The target is ureidoglycolate hydrolase from Eubacteriales.

Target sequence: MREIVSKPLDREAFRPYGDFVDLLHIKQMDAMAGADNIFIPDLTTLRLDERMQASVCVARVSQCERIITAVEYHGFTSEGILPLDGDIDIFVGPSSFQVNPASIEAFRVPRGTFVRLNPGVLHGRQFVVDSQSVNVMILLPERTFGNDCVFTRLAESDQIKILL

Starting binder sequence: HRRLRLRVIVRRFELPKEATSGDVRKIMHRVSEEVPPGSQLRNRWGPSEDPDRPDYTDLTITIPGLVPEDD

Here is the predicted structure of the unmutated complex.
Amino acid sequence: MREIVSKPLDREAFRPYGDFVDLLHIKQMDAMAGADNIFIPDLTTLRLDERMQASVCVARVSQCERIITAVEYHGFTSEGILPLDGDIDIFVGPSSFQVNPASIEAFRVPRGTFVRLNPGVLHGRQFVVDSQSVNVMILLPERTFGNDCVFTRLAESDQIKILL
Amino acid sequence: HRRLRLRVIVRRFELPKEATSGDVRKIMHRVSEEVPPGSQLRNRWGPSEDPDRPDYTDLTITIPGLVPEDD
Repeated sequence: MREIVSKPLDREAFRPYGDFVDLLHIKQMDAMAGADNIFIPDLTTLRLDERMQASVCVARVSQCERIITAVEYHGFTSEGILPLDGDIDIFVGPSSFQVNPASIEAFRVPRGTFVRLNPGVLHGRQFVVDSQSVNVMILLPERTFGNDCVFTRLAESDQIKILL
Repeated sequence: HRRLRLRVIVRRFELPKEATSGDVRKIMHRVSEEVPPGSQLRNRWGPSEDPDRPDYTDLTITIPGLVPEDD
């Protein structure tokens, strides 16, 4: 079983997979500020389906074995991931017909950091770090889990452990 | 040695229209256990195209694979 460690989010390291924005610590100088509030539009963008509504989902992620046993991707749309009340680890990789376990990486996503995954990026479940559970907002078109999901169960020899 | 061709396995399920994305994910996971690990399962889910069955949806799970060609 391959073992990996999560990396901190970094612009260059994450560039092949998508984008991320720390929503809790934004810089005011880019804001369309009013006298009593700060508003910053277009921090990141998602590719959505023009014929389907955007869907707000929640995953309640509990402690489990930190083993990647399956991977998925969405072929046509972005996925937004936002841990609401704790830090998580996510995993990502380039899509291919045959999954290459060596291409999978993990990243630490702090509470309040919004991640956009590009279409076609391998991913799957999230993992808690030091919490018993974390609520994670997921943003993508309605019914994507039933209608735009490419799913692969990994052979035991291809499974990957994310070390703390 | 053998030549290979693309073979596509198709699994079809009729679901009530009250079915949820969670129900579909359970079916995907069950089907994934019936095929070799590493197989890609692709889904398509939507209203029944049968005009006599408007209260149903159809789920199609497509599993591409390479098999030896029969000569």

Every structure and outcome described here is a computed prediction, and none rests on an experimental measurement.

## Mutant 1

The binder substitutions His29Val/Val35Glu/Pro37Val are predicted to diminish binding relative to the starting design, which serves as the reference until a mutant outperforms it. In helix 1, Val29 loses the contact that histidine makes with target Phe151. In the following loop, Glu35 keeps the backbone hydrogen bond to target Arg153, and Val37 adds target Leu154 to the proline's contacts. Binder Gln40 also loses its hydrogen bonds to target Ser96 and Phe97, so the losses may outweigh the new packing.

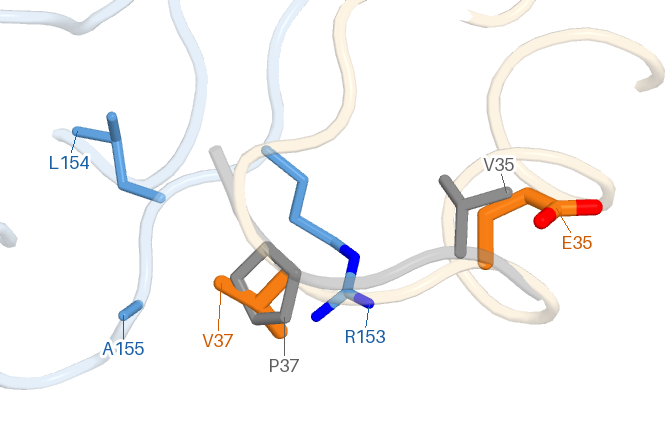
Pro37Val and Val35Glu near target Arg153, Leu154 and Ala155, with old side chains in gray, new ones in orange and target residues in blue. The close-ups each come from a single predicted structure, whose polar contacts are dashed; only those that persist from model to model count as bonds in the text.

## Mutant 2

Pro37Asp/Gln40Ile/Asn43Ile gives a large predicted loss. No reliable pose emerges, leaving only the old contacts to interpret. In strand 2 of the reference, Gln40 hydrogen-bonds to the target backbone at Ser96 and Phe97, and Asn43 does so from Phe145 through Cys149. Isoleucine side chains cannot form such bonds, a plausible cause that cannot be separated from the new charge at position 37.

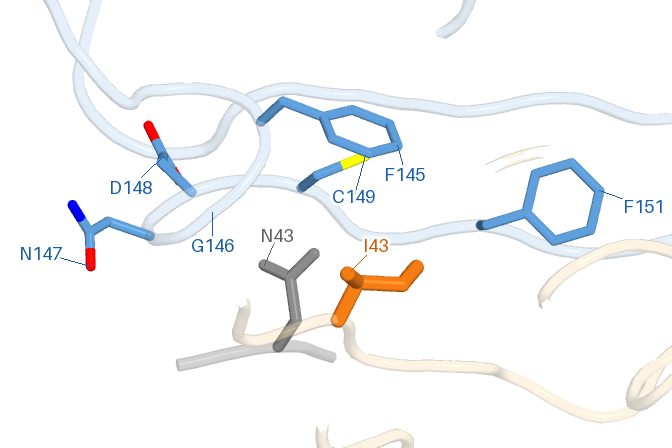
Asn43Ile beside target Phe145 through Cys149 and Phe151.

## Mutant 3

His29Gln/Ser32Val/Ser39Val underperforms in silico. Gln29 does not maintain the histidine's contact with target Phe151. Val32 rests against target Phe151 and Arg153 but lacks the backbone hydrogen bond to Arg153 seen with serine, while position 39 remains peripheral. A poorer fit of the helix against this patch may account for the result.

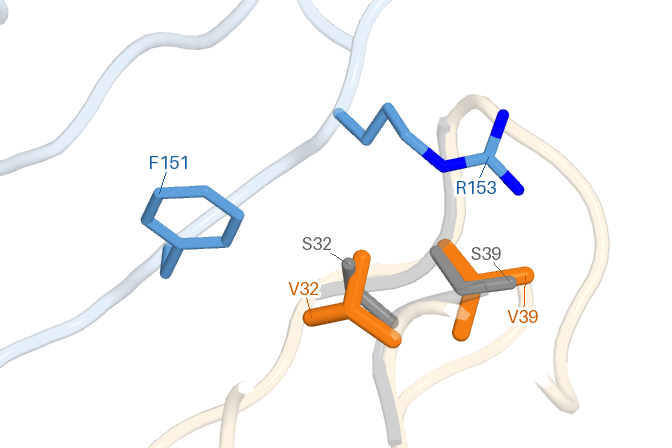
Ser32Val and Ser39Val with target Phe151 and Arg153.

## Mutant 4

With Ser21Asn/Met28Gln/Arg42Ala, predicted binding is essentially unchanged, and the reference stands. Asn21 lies against target Phe145 as serine does. Gln28 engages target Phe151 more closely, whereas the short Ala42 gives up most of the contact with target Val150. Binder Arg44 and Trp45 gain backbone hydrogen bonds to target Gly146 as Asn43 loses some of its own bonds, so the changes may cancel.

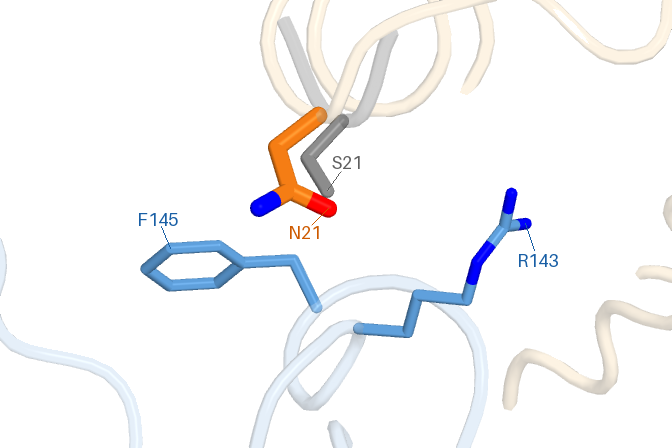
Ser21Asn next to target Arg143 and Phe145.

## Mutant 5

Glu33Met/Gln40Ser/Trp45Phe is expected to reduce affinity. Met33 gains contact with target Arg153, but Ser40 appears too short to reproduce the glutamine's hydrogen bonds or its packing against target Phe97 and Val150. Phe45 bonds through its backbone to target Gly146 instead of Asn147, and binder Asn43 loses hydrogen bonds to target Gly146 and Cys149. Together these changes suggest a less well seated strand 2.

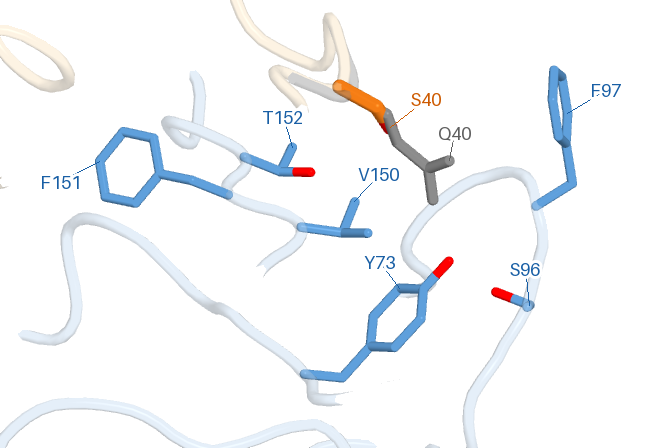
Gln40Ser among target Tyr73, Ser96, Phe97 and Val150 through Thr152.

## Mutant 6

The single substitution Asn43Thr is predicted to boost binding and is carried into the new reference. Threonine retains the hydrogen bonds to the backbone of target Phe145 and Gly146 and the main-chain pairing with Cys149, while giving up the asparagine's other hydrogen bonds. Binder Met28 now settles against target Cys149 and Phe151, and binder Arg44 pairs with the backbone of target Gly146. Threonine's compact shape and preference for strands may let its neighbours fit better, which could matter more than the bonds surrendered.

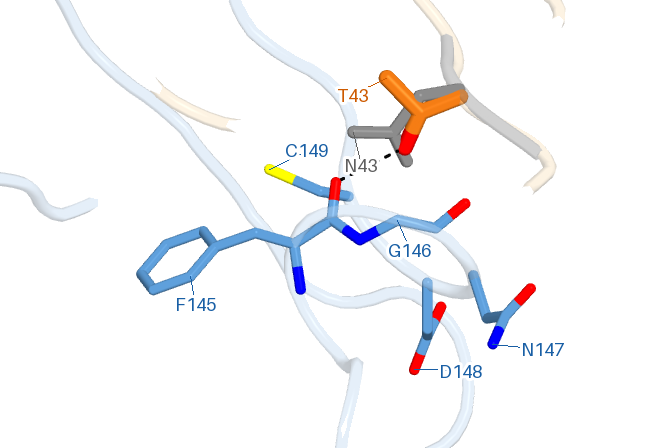
Asn43Thr against target Phe145 through Cys149.

## Mutant 7

A large predicted loss accompanies Arg25Tyr/Ser39Gln/Thr43Val. Valine resembles threonine in shape but has no hydroxyl, and the hydrogen bonds to target Phe145 and Gly146 disappear. Tyr25 still touches target Phe145 but cannot replace the arginine's salt bridge to target Glu72. Gln39 stays at the margin, so either or both of these polar losses could be responsible.

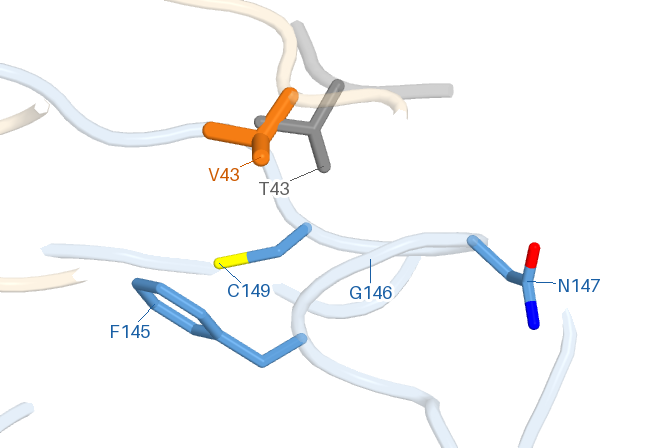
Thr43Val with target Phe145, Gly146, Asn147 and Cys149.

## Mutant 8

Ser21Asp/Gly22Tyr/Pro64Ile outperforms the reference in silico and replaces it, with Thr43 retained. Where Ser21 only grazes the target, Asp21 lies against target Arg143 and Phe145 and hydrogen-bonds to the backbone from Arg143 through Gly146. This segment begins a short helix, where exposed amide groups suit a carboxylate.

In strand 3, Ile64 reaches target Phe97, which the reference's proline does not steadily contact, and binder Leu6 and Leu66 gain contacts with target Phe97 and Gln98, respectively. Tyr22 has no consistent partner. Helix capping and hydrophobic packing may both contribute.

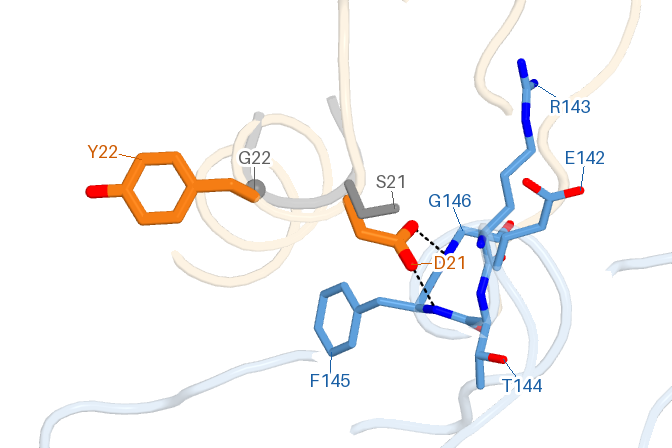
Ser21Asp and Gly22Tyr near target Glu142 through Gly146.

## Mutant 9

Thr43Glu is predicted to diminish binding sharply. The mutant cannot be placed on the target with confidence, so its contacts are unknown. Threonine sits close against the backbone of target Phe145 and Gly146, where a longer, charged side chain is probably hard to accommodate.

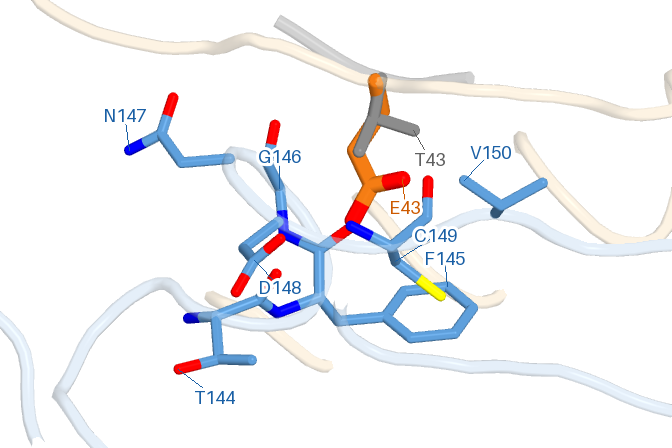
Thr43Glu laid onto the reference pose, with target Thr144 through Val150.

## Mutant 10

Val24Pro/Ser39Asn/Thr43Lys underperforms by a wide margin in silico. Lys43 keeps a hydrogen bond to target Phe145 but not to Gly146, and Asn39 remains peripheral. Pro24 loses the valine's light contact, while nearby Asp21 loses its bonds to target Thr144 and Phe145. Proline may distort helix 1, and lysine may be too long for its site.

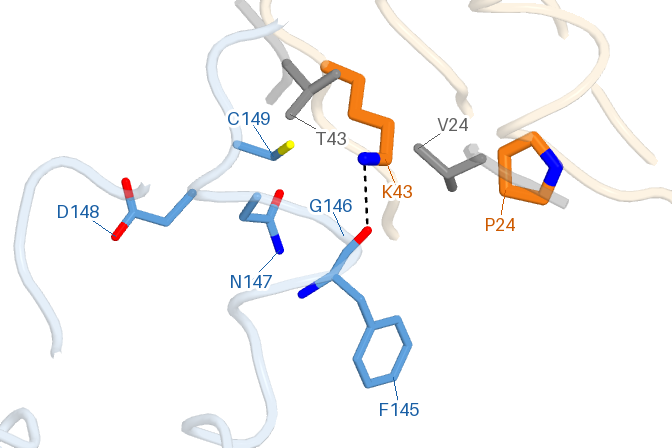
Thr43Lys and Val24Pro beside target Phe145 through Cys149.

## Mutant 11

Val35Ala leaves predicted affinity about the same and is not adopted. Both residues hydrogen-bond to target Arg153 through the binder's main chain, which probably explains why trimming the side chain matters little.

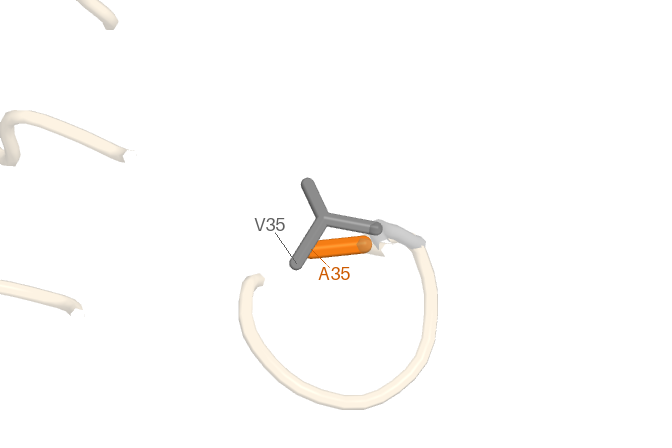
Val35Ala, with no target residue close enough to be drawn.

## Mutant 12

Gln40Leu is neutral in silico, so glutamine stays. Leucine forfeits the hydrogen bond to the backbone of target Phe97 but preserves the packing against Phe97 and Val150. Considered alongside the serine of mutant 5, this suggests that filling the space matters more here than polarity.

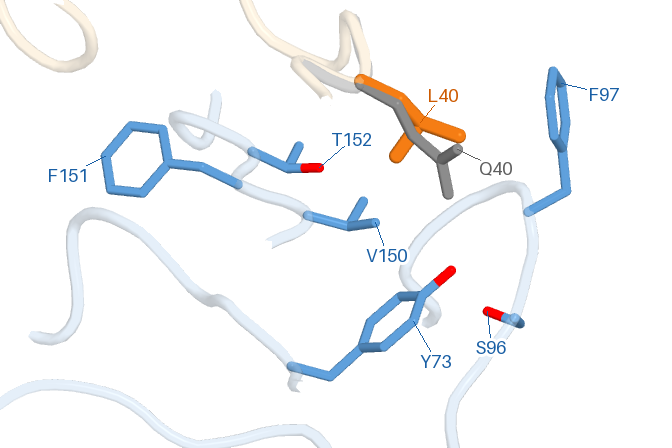
Gln40Leu amid target Tyr73, Ser96, Phe97 and Val150 through Thr152.

## Mutant 13

For Asp21Leu, the outcome is a predicted loss. Leucine still touches target Phe145, but the contact with Arg143 and the hydrogen bonds to the target backbone vanish. Because this substitution is made alone, it supports the inference that the carboxylate contributes by capping the target helix.

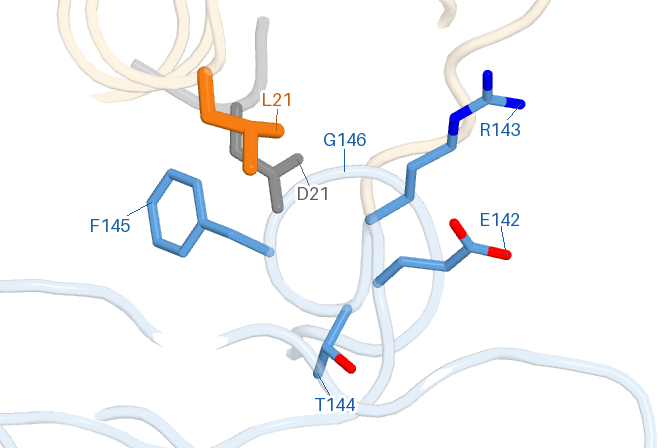
Asp21Leu facing target Glu142 through Gly146.

## Mutant 14

Gly38Asn makes no appreciable difference to predicted binding and is not carried forward. Asparagine preserves the main-chain pairing with target Arg153 and adds hydrogen bonds to target Asp158 and the backbone of Ala155. The added contacts bring no evident benefit, perhaps because they merely replace bonds to water.

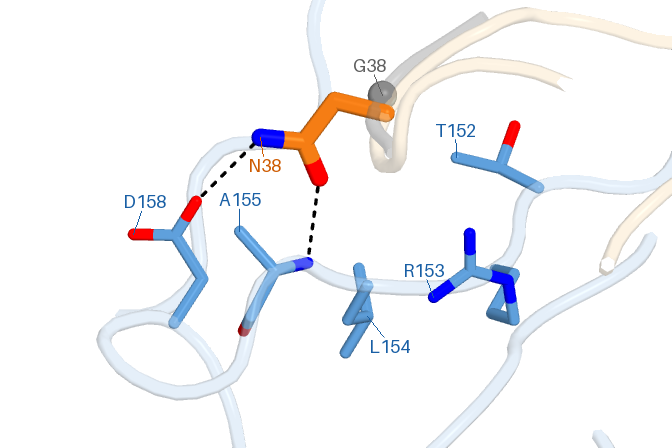
Gly38Asn with target Thr152 through Ala155 and Asp158.

## Mutant 15

Reduced affinity is expected for Leu6Phe/Arg42Phe/Thr43Leu. Phe6 and Phe42 keep their predecessors' contacts with target Phe97 and Val150, respectively. Leu43 pairs with target Cys149 through its main chain but cannot make the hydroxyl's bonds to Phe145 and Gly146, and binder Asp21 loses part of its cap. Disruption around the target helix is the likeliest explanation.

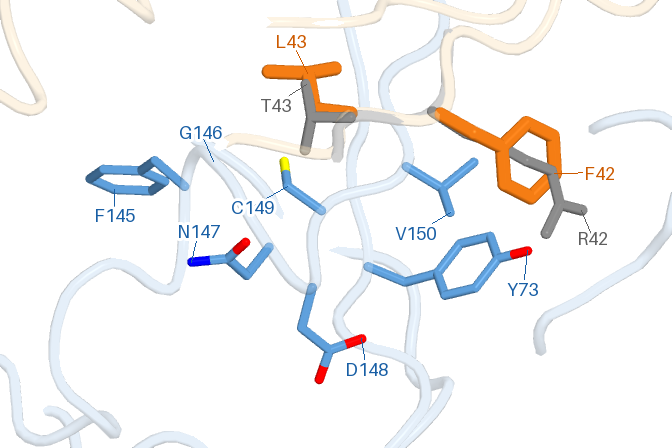
Thr43Leu and Arg42Phe near target Tyr73 and Phe145 through Val150.

## Mutant 16

Val24Phe/Arg25Met/Leu66Val underperforms the reference in silico. Phe24 and Met25 both lie against target Phe145, but the salt bridge to target Glu72 is gone, and binder Asp21 again loses bonds to target Thr144 and Phe145. The shorter Val66 touches target Phe97 without reaching Gln98. Extra hydrophobic bulk apparently fails to offset these losses.

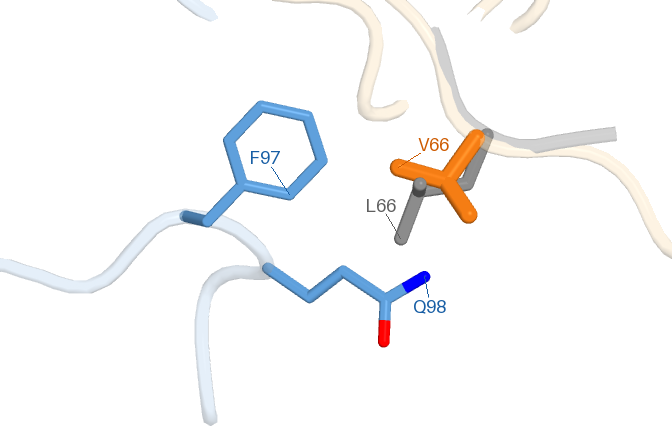
Leu66Val beside target Phe97 and Gln98.

## Mutant 17

Pro37Ala/Arg44Tyr/Leu66Glu yields neither a predicted gain nor a loss, and the reference is retained. Ala37 keeps contact with target Ala155 but not Arg153, and Glu66 with target Phe97 but not Gln98. Tyr44 maintains the main-chain bond to target Gly146. These positions seem tolerant, which hints that the loss in mutant 16 arises in helix 1.

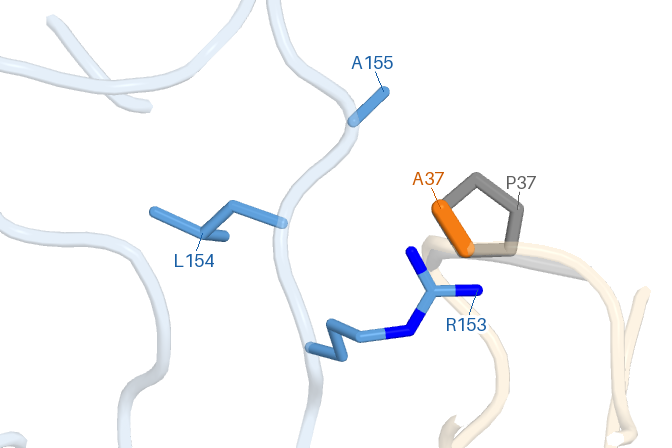
Pro37Ala next to target Arg153, Leu154 and Ala155.

## Mutant 18

Lys26Gln/His29Met/Ile64Met is expected to enhance affinity and becomes the reference. Met29 preserves the contact with target Phe151 that valine and glutamine lose in earlier mutants, and Met64 takes over the contact with target Phe97. Position 26 has no steady partner before or after, and binder Gln40 loses its hydrogen bond to target Phe97. Flexible methionines may fit the aromatic rings more closely, although the contacts alone do not explain the gain.

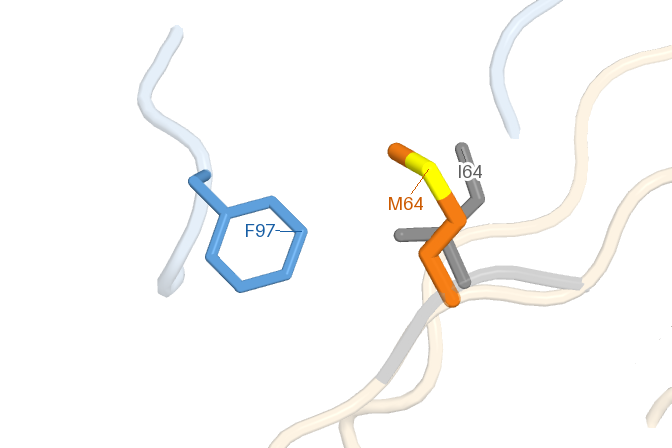
Ile64Met against target Phe97.

## What the target asks of a binder

The best design is mutant 18, which carries Ser21Asp/Gly22Tyr/Lys26Gln/His29Met/Asn43Thr/Pro64Met relative to the start. It has a confidently modelled interface and far outperforms the starting design in silico.

Final binder sequence: HRRLRLRVIVRRFELPKEATDYDVRQIMMRVSEEVPPGSQLRTRWGPSEDPDRPDYTDLTITIMGLVPEDD

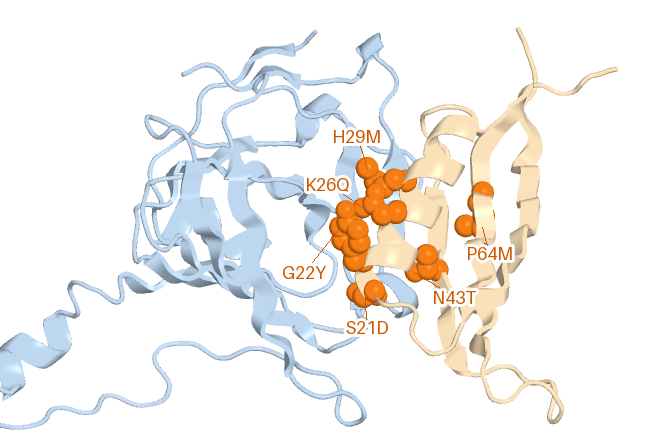
The whole final complex, with the target in pale blue, the binder in pale orange and side chains that differ from the start as orange spheres.

The predictions favor compact polar side chains against the backbone of the target's short helix, around Phe145 and Gly146. Binder Thr43 and Asp21 fill this role, and both are supported by single substitutions. Main-chain hydrogen bonds from binder Gly38, Leu41, Arg44 and Trp45 align the loop and strand 2 with target Arg153, Phe151 and Gly146.

Around this core, the predictions favor side chains long enough to cover the target's aromatic residues: methionines at binder positions 28 and 29 for target Phe151, and binder Leu6, Met64 and glutamine or leucine at position 40 for target Phe97. Support for the methionines comes only from combined substitutions. Binder positions 35, 38 and 44, which bond through their main chains, appear to tolerate other side chains.

The clearest thing to avoid is glutamate at binder position 43, and mutants with lysine or an aliphatic residue there also show predicted losses. The same holds for leucine at position 21 and, with less certain attribution, for proline or phenylalanine at position 24 and replacement of Arg25, although its salt bridge is not seen in the final model. Overall, the predictions favor preserving the polar fit at the target helix while refining the packing on Phe97 and Phe151.